# Single substitutions in a minibinder against inorganic pyrophosphatase

The target is inorganic pyrophosphatase.

Target sequence: MAAYDAIIEIPKGSHNKYEVDHETGRVFLDRVLFTSFVYPTDYGFFENTLGLDGDPVDVLVLLEYPLFPGVGVSVRPVAVFNMTDDGGSDAKVIAVPAKDPRWAHIQDIDDIPESTRKEIEHFFEHYKDLEPGKWVKTEGWQNAAAAEQIVLDGIEKLKVEGH

Starting minibinder sequence: SERYAKTIKLAEEMIEILKQLPPDSTEEEIVSHLKEAVKKNPALAIYFAFLLEVNGGNVEEMIKVVEANLEIMRQ

Backbone model:
Amino acid sequence: MAAYDAIIEIPKGSHNKYEVDHETGRVFLDRVLFTSFVYPTDYGFFENTLGLDGDPVDVLVLLEYPLFPGVGVSVRPVAVFNMTDDGGSDAKVIAVPAKDPRWAHIQDIDDIPESTRKEIEHFFEHYKDLEPGKWVKTEGWQNAAAAEQIVLDGIEKLKVEGH
Amino acid sequence: SERYAKTIKLAEEMIEILKQLPPDSTEEEIVSHLKEAVKKNPALAIYFAFLLEVNGGNVEEMIKVVEANLEIMRQ
Repeated sequence: MAAYDAIIEIPKGSHNKYEVDHETGRVFLDRVLFTSFVYPTDYGFFENTLGLDGDPVDVLVLLEYPLFPGVGVSVRPVAVFNMTDDGGSDAKVIAVPAKDPRWAHIQDIDDIPESTRKEIEHFFEHYKDLEPGKWVKTEGWQNAAAAEQIVLDGIEKLKVEGH
Repeated sequence: SERYAKTIKLAEEMIEILKQLPPDSTEEEIVSHLKEAVKKNPALAIYFAFLLEVNGGNVEEMIKVVEANLEIMRQ
């Protein structure tokens, strides 16, 4: 089971959408969410990846305590949640800390509690509802093998297209 | 690791500052204390803002969050 490096942008419980500048590592506030929703997990991106939208591959990291924006963590993919939004196709990889044995019981999508999966799904389906011109259409879940392949594809895409 | 050396030092300072507060401090007492600390070291501002946002003014939970971050950053 391979591990990959993720950078946290938005801690669990935040309704502030932080972003990390990929070149400098500087953290800035992109916007405050328009709803009373908070992020259901730590959220960020896989380092050294390029997704289909031209940004790094997105990740939700299951953690007991939220991490500071800009902190990196070694993770292993366990599922992926697919959607399309106003910016195109989007995949949210779900991962757990690779070096923490307390998360070893989560290996694949069925090990993630149903309530956690539903909370993630509900958040992304609705978190843009009050933003003018924004929308999300959810497209379901895939397993850990598919999630890892998305990360591997993002690494390869960066090698080919990232100069 | 070297990558987080500056943030590790800030996190260590944050724990020292938070431990000065009684565990039953009110949110108003916590905010006042953290504002004074930020005057002495403005680099703490974004991290304390983050802690207040995610913990809602619980000193012991704030310390746990900082300790978890130190564990990760020291790997």

All structures and effects on binding described here are computed predictions that only experiments could confirm.

## 1. L51Y

L51Y, in binder helix 3, ranks far worse than the starting design, which serves as the reference. Leu51 only grazes target Phe68, and with tyrosine the complex cannot be modelled reliably. The larger, polar ring may not fit here, although there is no dependable structure to confirm this. Leu51 stays.

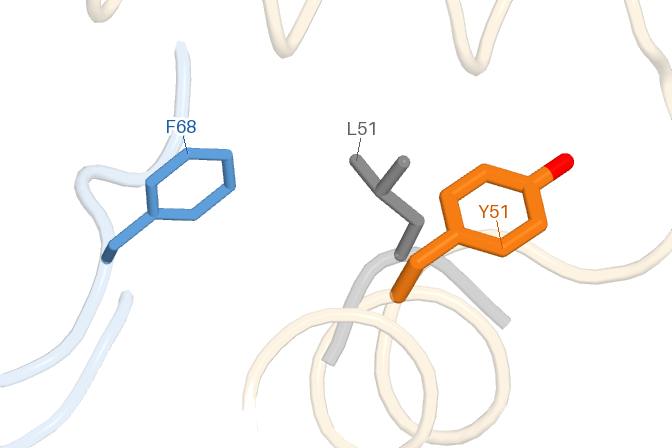
L51Y beside target Phe68, with the old side chain in gray, the new one in orange and the target in blue. In every panel, a dashed line is a polar contact in that particular model; only those that persist from model to model count as bonds in the text.

## 2. K64L

K64L, in binder helix 4, leaves the ranking essentially unchanged. Lysine and leucine both rest against target Tyr65, which suggests that this contact depends on a stretch of hydrocarbon more than on a positive charge. The reference keeps Lys64.

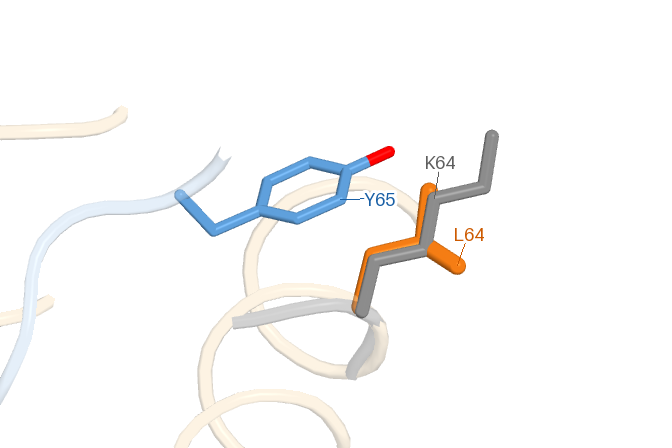
K64L beside target Tyr65.

## 3. E53D

With E53D in binder helix 3, the design ranks about level with the reference. Both acids form hydrogen bonds with target Ser14, Asn16 and Tyr18 and with the backbone of His15, though the shorter aspartate gives up packing against Asn16. The preserved bonds probably account for the tolerance. The substitution is not adopted.

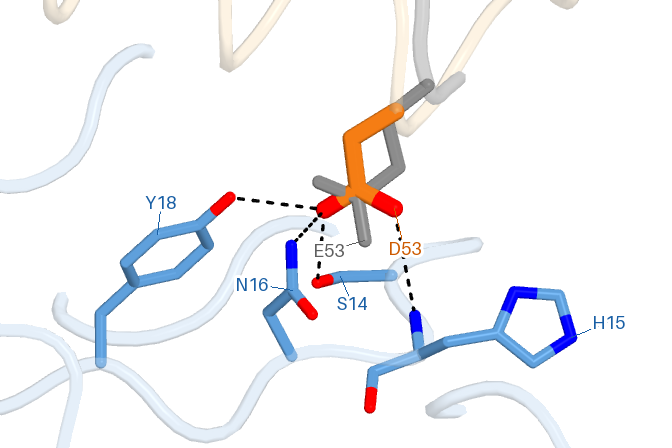
E53D with target Ser14, His15, Asn16 and Tyr18.

## 4. N69D

N69D, in binder helix 4, is predicted to impair binding severely. Asn69 hydrogen-bonds to the backbone of target Pro66 and Phe68 and lies against Leu67 and Phe68, whereas the aspartate design has no reliable bound arrangement. Aspartate is similar in shape but charged, and its side chain lacks the amide's hydrogen-bond donor, which this target loop plausibly requires. Asn69 is retained.

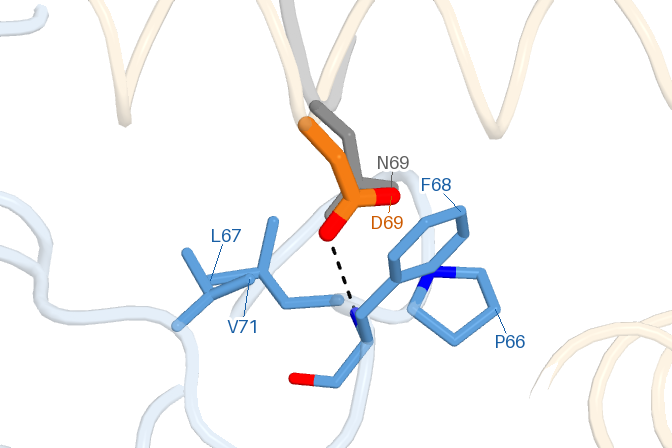
N69D with target Pro66, Leu67, Phe68 and Val71.

## 5. Y4H

The design carrying Y4H, in binder helix 1, ranks better and becomes the reference. Histidine keeps tyrosine's hydrogen bond to the backbone of target Gly72 and also packs against that residue, perhaps because a smaller ring can approach the main chain more closely. Elsewhere, binder Val54 gains contact with target Gly13, while binder Phe50 loses target Leu67 and Pro69, so the benefit may not be purely local.

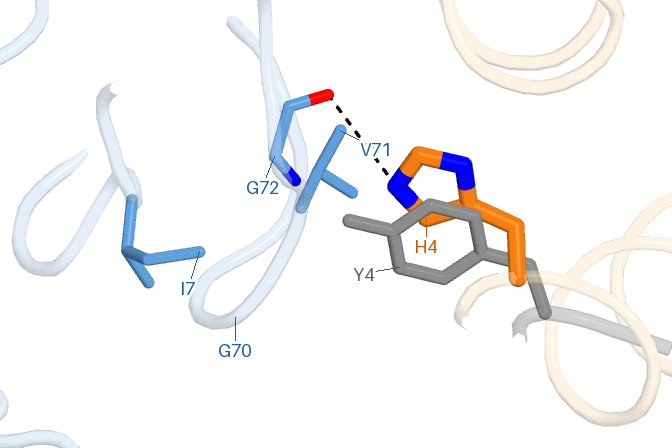
Y4H with target Ile7, Gly70, Val71 and Gly72.

## 6. E53D

Repeating E53D in helix 3, now alongside binder His4, again makes no appreciable difference to the ranking. Compared with glutamate, aspartate keeps the hydrogen bonds to target Ser14 and Asn16, adds a bond to Tyr18 and loses that to the His15 backbone. These changes appear to balance, and the reference keeps Glu53.

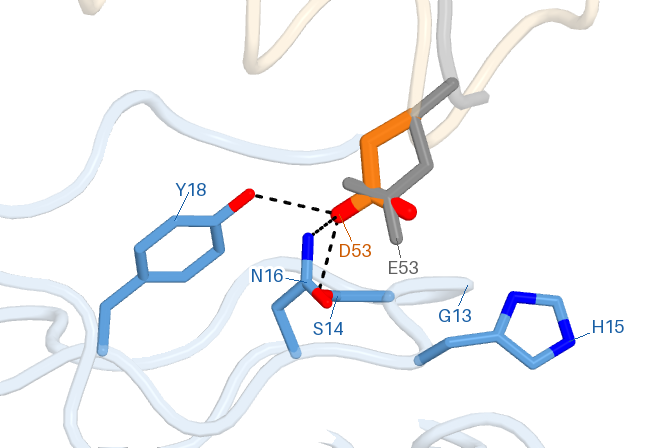
E53D with target Gly13, Ser14, His15, Asn16 and Tyr18.

## 7. N69R

N69R, in binder helix 4, ranks far worse and is discarded. Where asparagine bonds to the backbone of target Pro66 and Phe68, arginine yields no trustworthy model of the complex. Arginine can donate hydrogen bonds but is long and charged. Taken with N69D, this suggests that the site suits a compact, neutral amide.

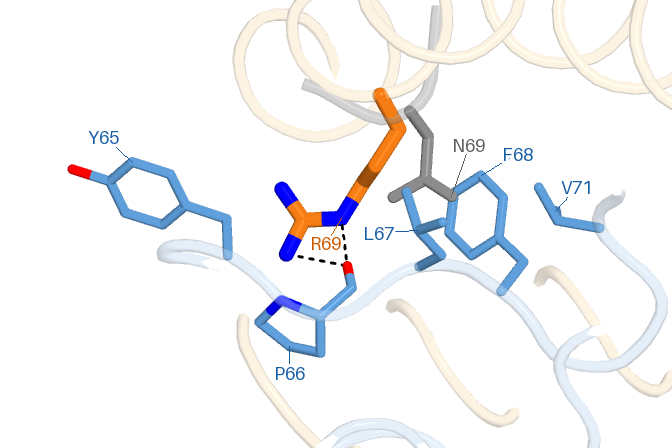
N69R with target Tyr65, Pro66, Leu67, Phe68 and Val71.

## 8. I72F

I72F, in binder helix 4, is predicted to impair binding. Phenylalanine retains isoleucine's contacts with target Leu67 and Val73 and also reaches Leu63 and Pro97, while binder Gln75 parts from target Lys99. The wider contact does not explain the decline, although accommodating the ring might displace the end of the helix. Ile72 stays.

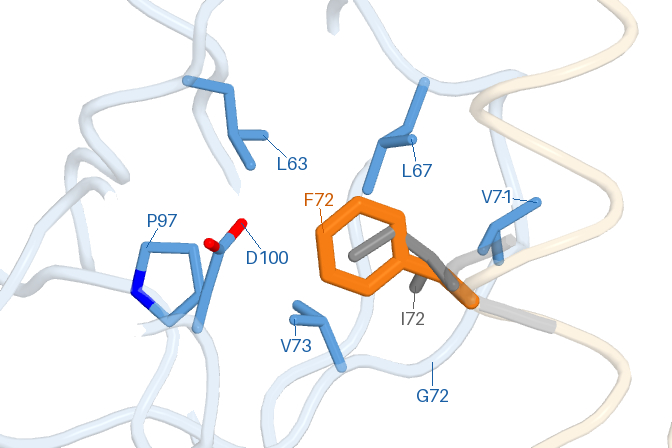
I72F among target residues including Leu63, Leu67, Val73 and Pro97.

## 9. V65N

V65N, in binder helix 4, is predicted to improve binding and joins Y4H in the reference. Valine only packs against target Pro66. Asparagine keeps that contact, adds a hydrogen bond to the Pro66 backbone and lies against target Tyr65, which also gains a hydrogen bond with binder Glu61. These additions seem to outweigh losses elsewhere, including the bond between binder Glu53 and target Asn16.

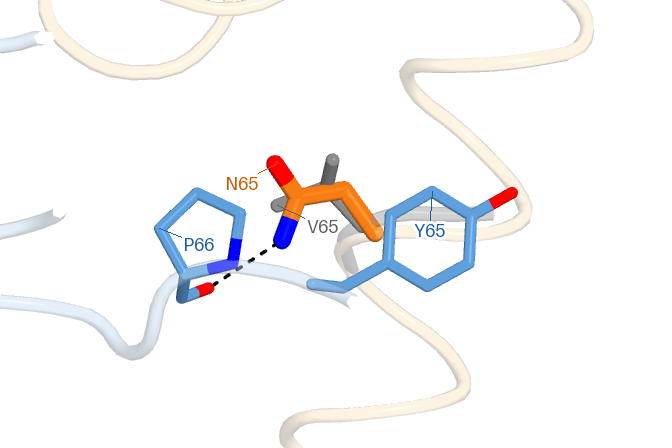
V65N with target Tyr65 and Pro66.

## 10. I72T

With I72T in binder helix 4, the design ranks worse and is set aside. Threonine touches target Leu67 and Val73, as isoleucine does, but binder Asn65 loses its hydrogen bond to the backbone of target Pro66. A smaller, partly polar side chain probably covers this hydrophobic patch less well. Together with I72F, the result points to a preference for a medium-sized aliphatic residue.

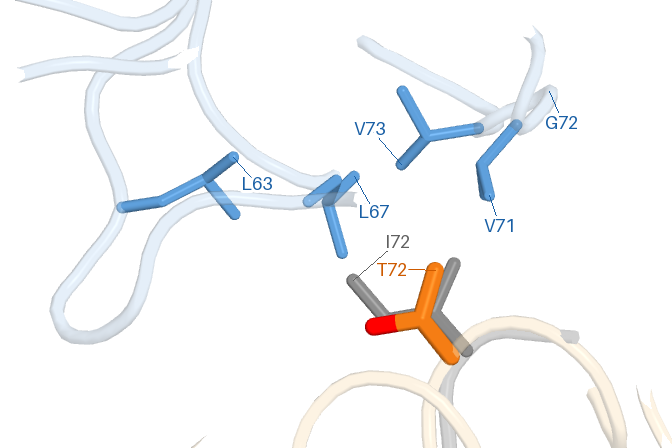
I72T with target Leu63, Leu67, Val71, Gly72 and Val73.

## 11. Y47L

Y47L, in binder helix 3, has little effect on predicted binding. Leucine takes over tyrosine's contact with target Phe68, so an aromatic ring seems unnecessary here. Binder Glu53 also recovers its hydrogen bond to target Asn16, with no net benefit. The reference keeps Tyr47.

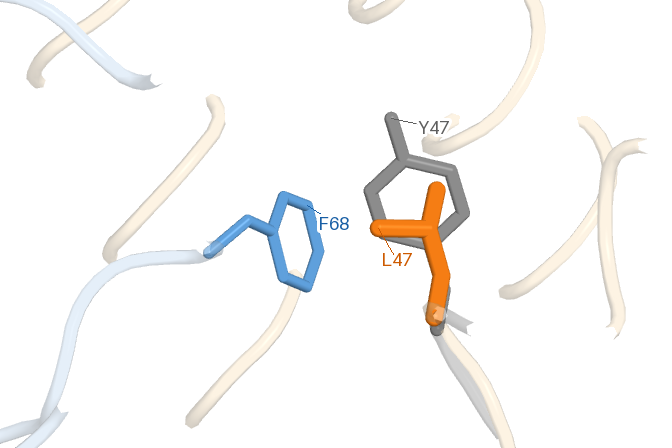
Y47L beside target Phe68.

## 12. F50Y

The F50Y design, altered in binder helix 3, ranks worse. Phenylalanine sits against target Pro11, Pro66 and Phe68, whereas tyrosine meets Pro11 and Pro69. The hydrogen bond from binder Asn65 to the target Pro66 backbone also disappears. The added hydroxyl may force the ring to shift on this largely nonpolar surface. The substitution is dropped.

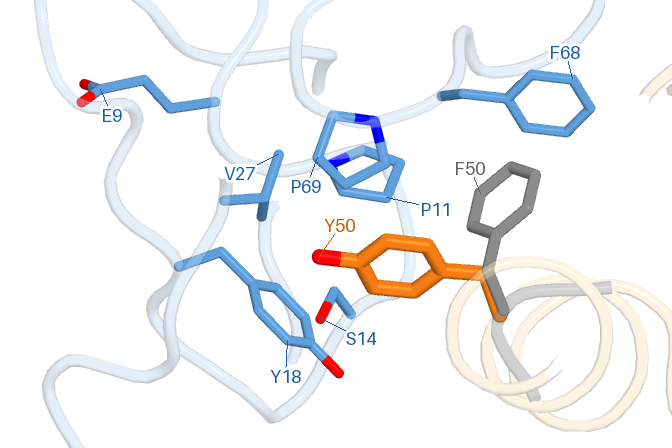
F50Y among target residues including Pro11, Tyr18, Phe68 and Pro69.

## 13. F50V

At the same helix 3 position, F50V ranks far better and is carried into the reference. Valine keeps target Pro11 and Phe68, gives up Pro66 and gains Tyr18 and Pro69. Binder Ile46 now also reaches target Tyr18, and binder Glu53 bonds again to target Asn16. A compact hydrophobic side chain may let the helix settle against these residues more snugly than either aromatic ring allows.

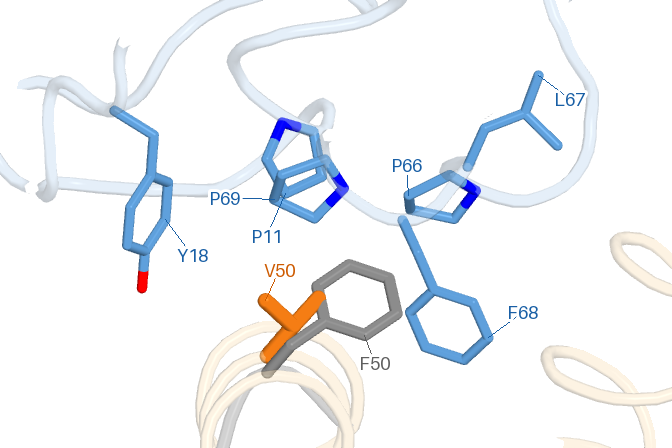
F50V with target Pro11, Tyr18, Pro66, Leu67, Phe68 and Pro69.

## 14. N65L

N65L, in binder helix 4, is predicted to impair binding greatly. Leucine contacts target Tyr65 and Pro66 but cannot reproduce asparagine's hydrogen bond to the Pro66 backbone. Farther away, binder His4 loses its hold on target Gly72, and other contacts rearrange. Since valine also ranks below asparagine here, the backbone bond probably helps to position the binder. Asn65 is retained.

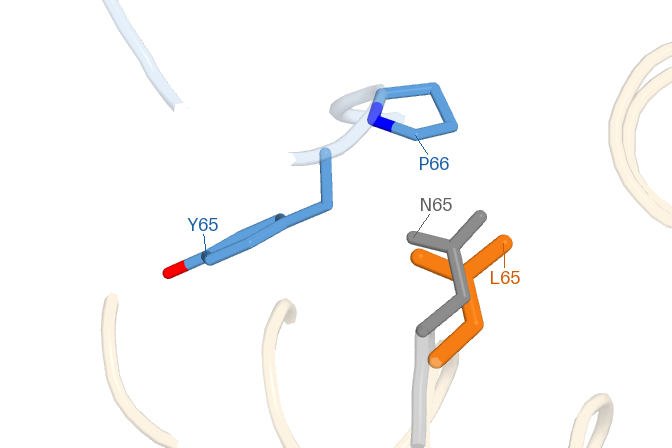
N65L with target Tyr65 and Pro66.

## 15. E53N

E53N, in binder helix 3, ranks worse than the reference. Glutamate hydrogen-bonds to target Ser14, Asn16 and the His15 backbone, while asparagine keeps only the bond to Ser14. Aspartate, of similar length, is tolerated in earlier designs, so loss of the carboxylate is a likelier cause than shortening. Glu53 stays.

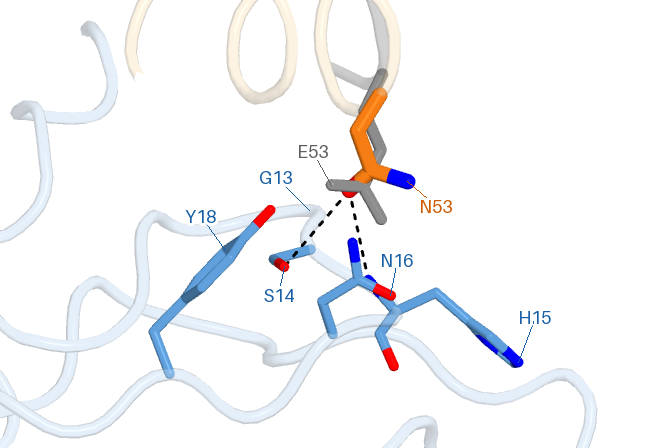
E53N with target Gly13, Ser14, His15, Asn16 and Tyr18.

## 16. M14F

Introducing M14F in binder helix 1 gives a design that ranks far worse. Methionine lies against target Phe68, but phenylalanine makes no consistent contact with the target, and binder Glu61 loses its hydrogen bond to target Tyr65. The rigid ring may disturb packing among the binder's helices where flexible methionine fits. The reference keeps Met14.

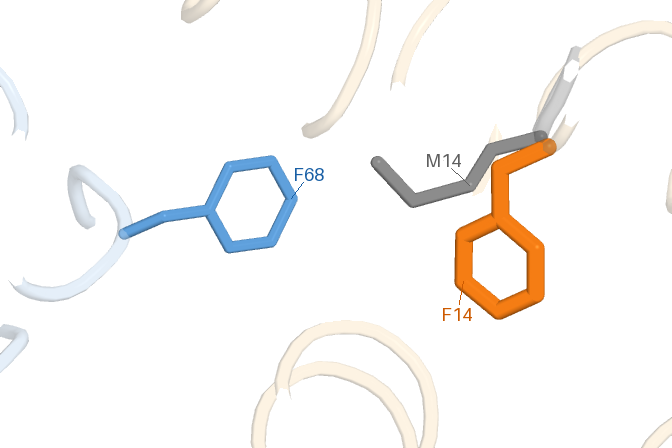
M14F beside target Phe68.

## 17. E53V

E53V, in binder helix 3, is predicted to impair binding and is not kept. Glutamate's hydrogen bonds to target Ser14, His15 and Asn16 give way to glancing contact with Gly13, Ser14 and His15. Valine's side chain cannot hydrogen-bond, and a new contact between binder Val54 and target Pro11 apparently does not compensate.

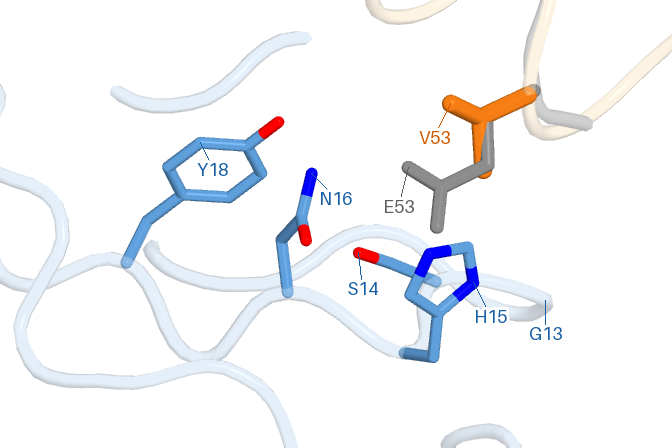
E53V with target Gly13, Ser14, His15, Asn16 and Tyr18.

## Final design and predicted preferences

The best design combines Y4H, F50V and V65N. It ranks far better than the starting design, and its interface is predicted with confidence.

Final sequence: SERHAKTIKLAEEMIEILKQLPPDSTEEEIVSHLKEAVKKNPALAIYFAVLLEVNGGNVEEMIKNVEANLEIMRQ

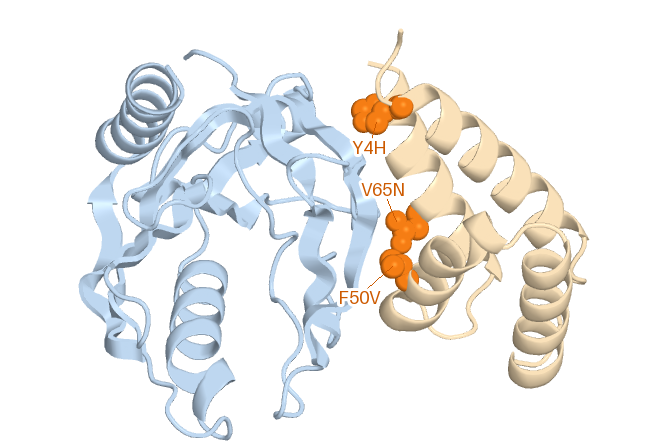
The final complex, with the target in pale blue, the binder in pale orange and the side chains changed by Y4H, F50V and V65N as orange spheres.

The predictions favor a binder that covers the hydrophobic side chains of the target loop from Tyr65 to Pro69 while hydrogen-bonding to its backbone. Asparagines at binder positions 65 and 69 supply those bonds. Around them, the preferred binder residues are a compact valine at 50, a flexible methionine at 14 and leucine at 51, all against target Phe68, with isoleucine at 72 against target Leu67 and Val73.

Beyond this loop, the predictions favor an acid at binder position 53, facing target Ser14 to Asn16, and histidine over tyrosine at position 4, beside target Gly72. Binder positions 47 and 64 accept leucine without benefit. Salt bridges from binder Arg3 and Glu71 to target Glu47 and Arg102, respectively, appear in both the starting and final models, but their contribution is untested.

The substitutions to avoid, by these predictions, are charged residues at binder position 69, aliphatic residues at 65, neutral replacements at 53, threonine at 72 and aromatic rings at 14, 50, 51 or 72. Close fit and matched hydrogen bonds appear to matter more to this target than added bulk.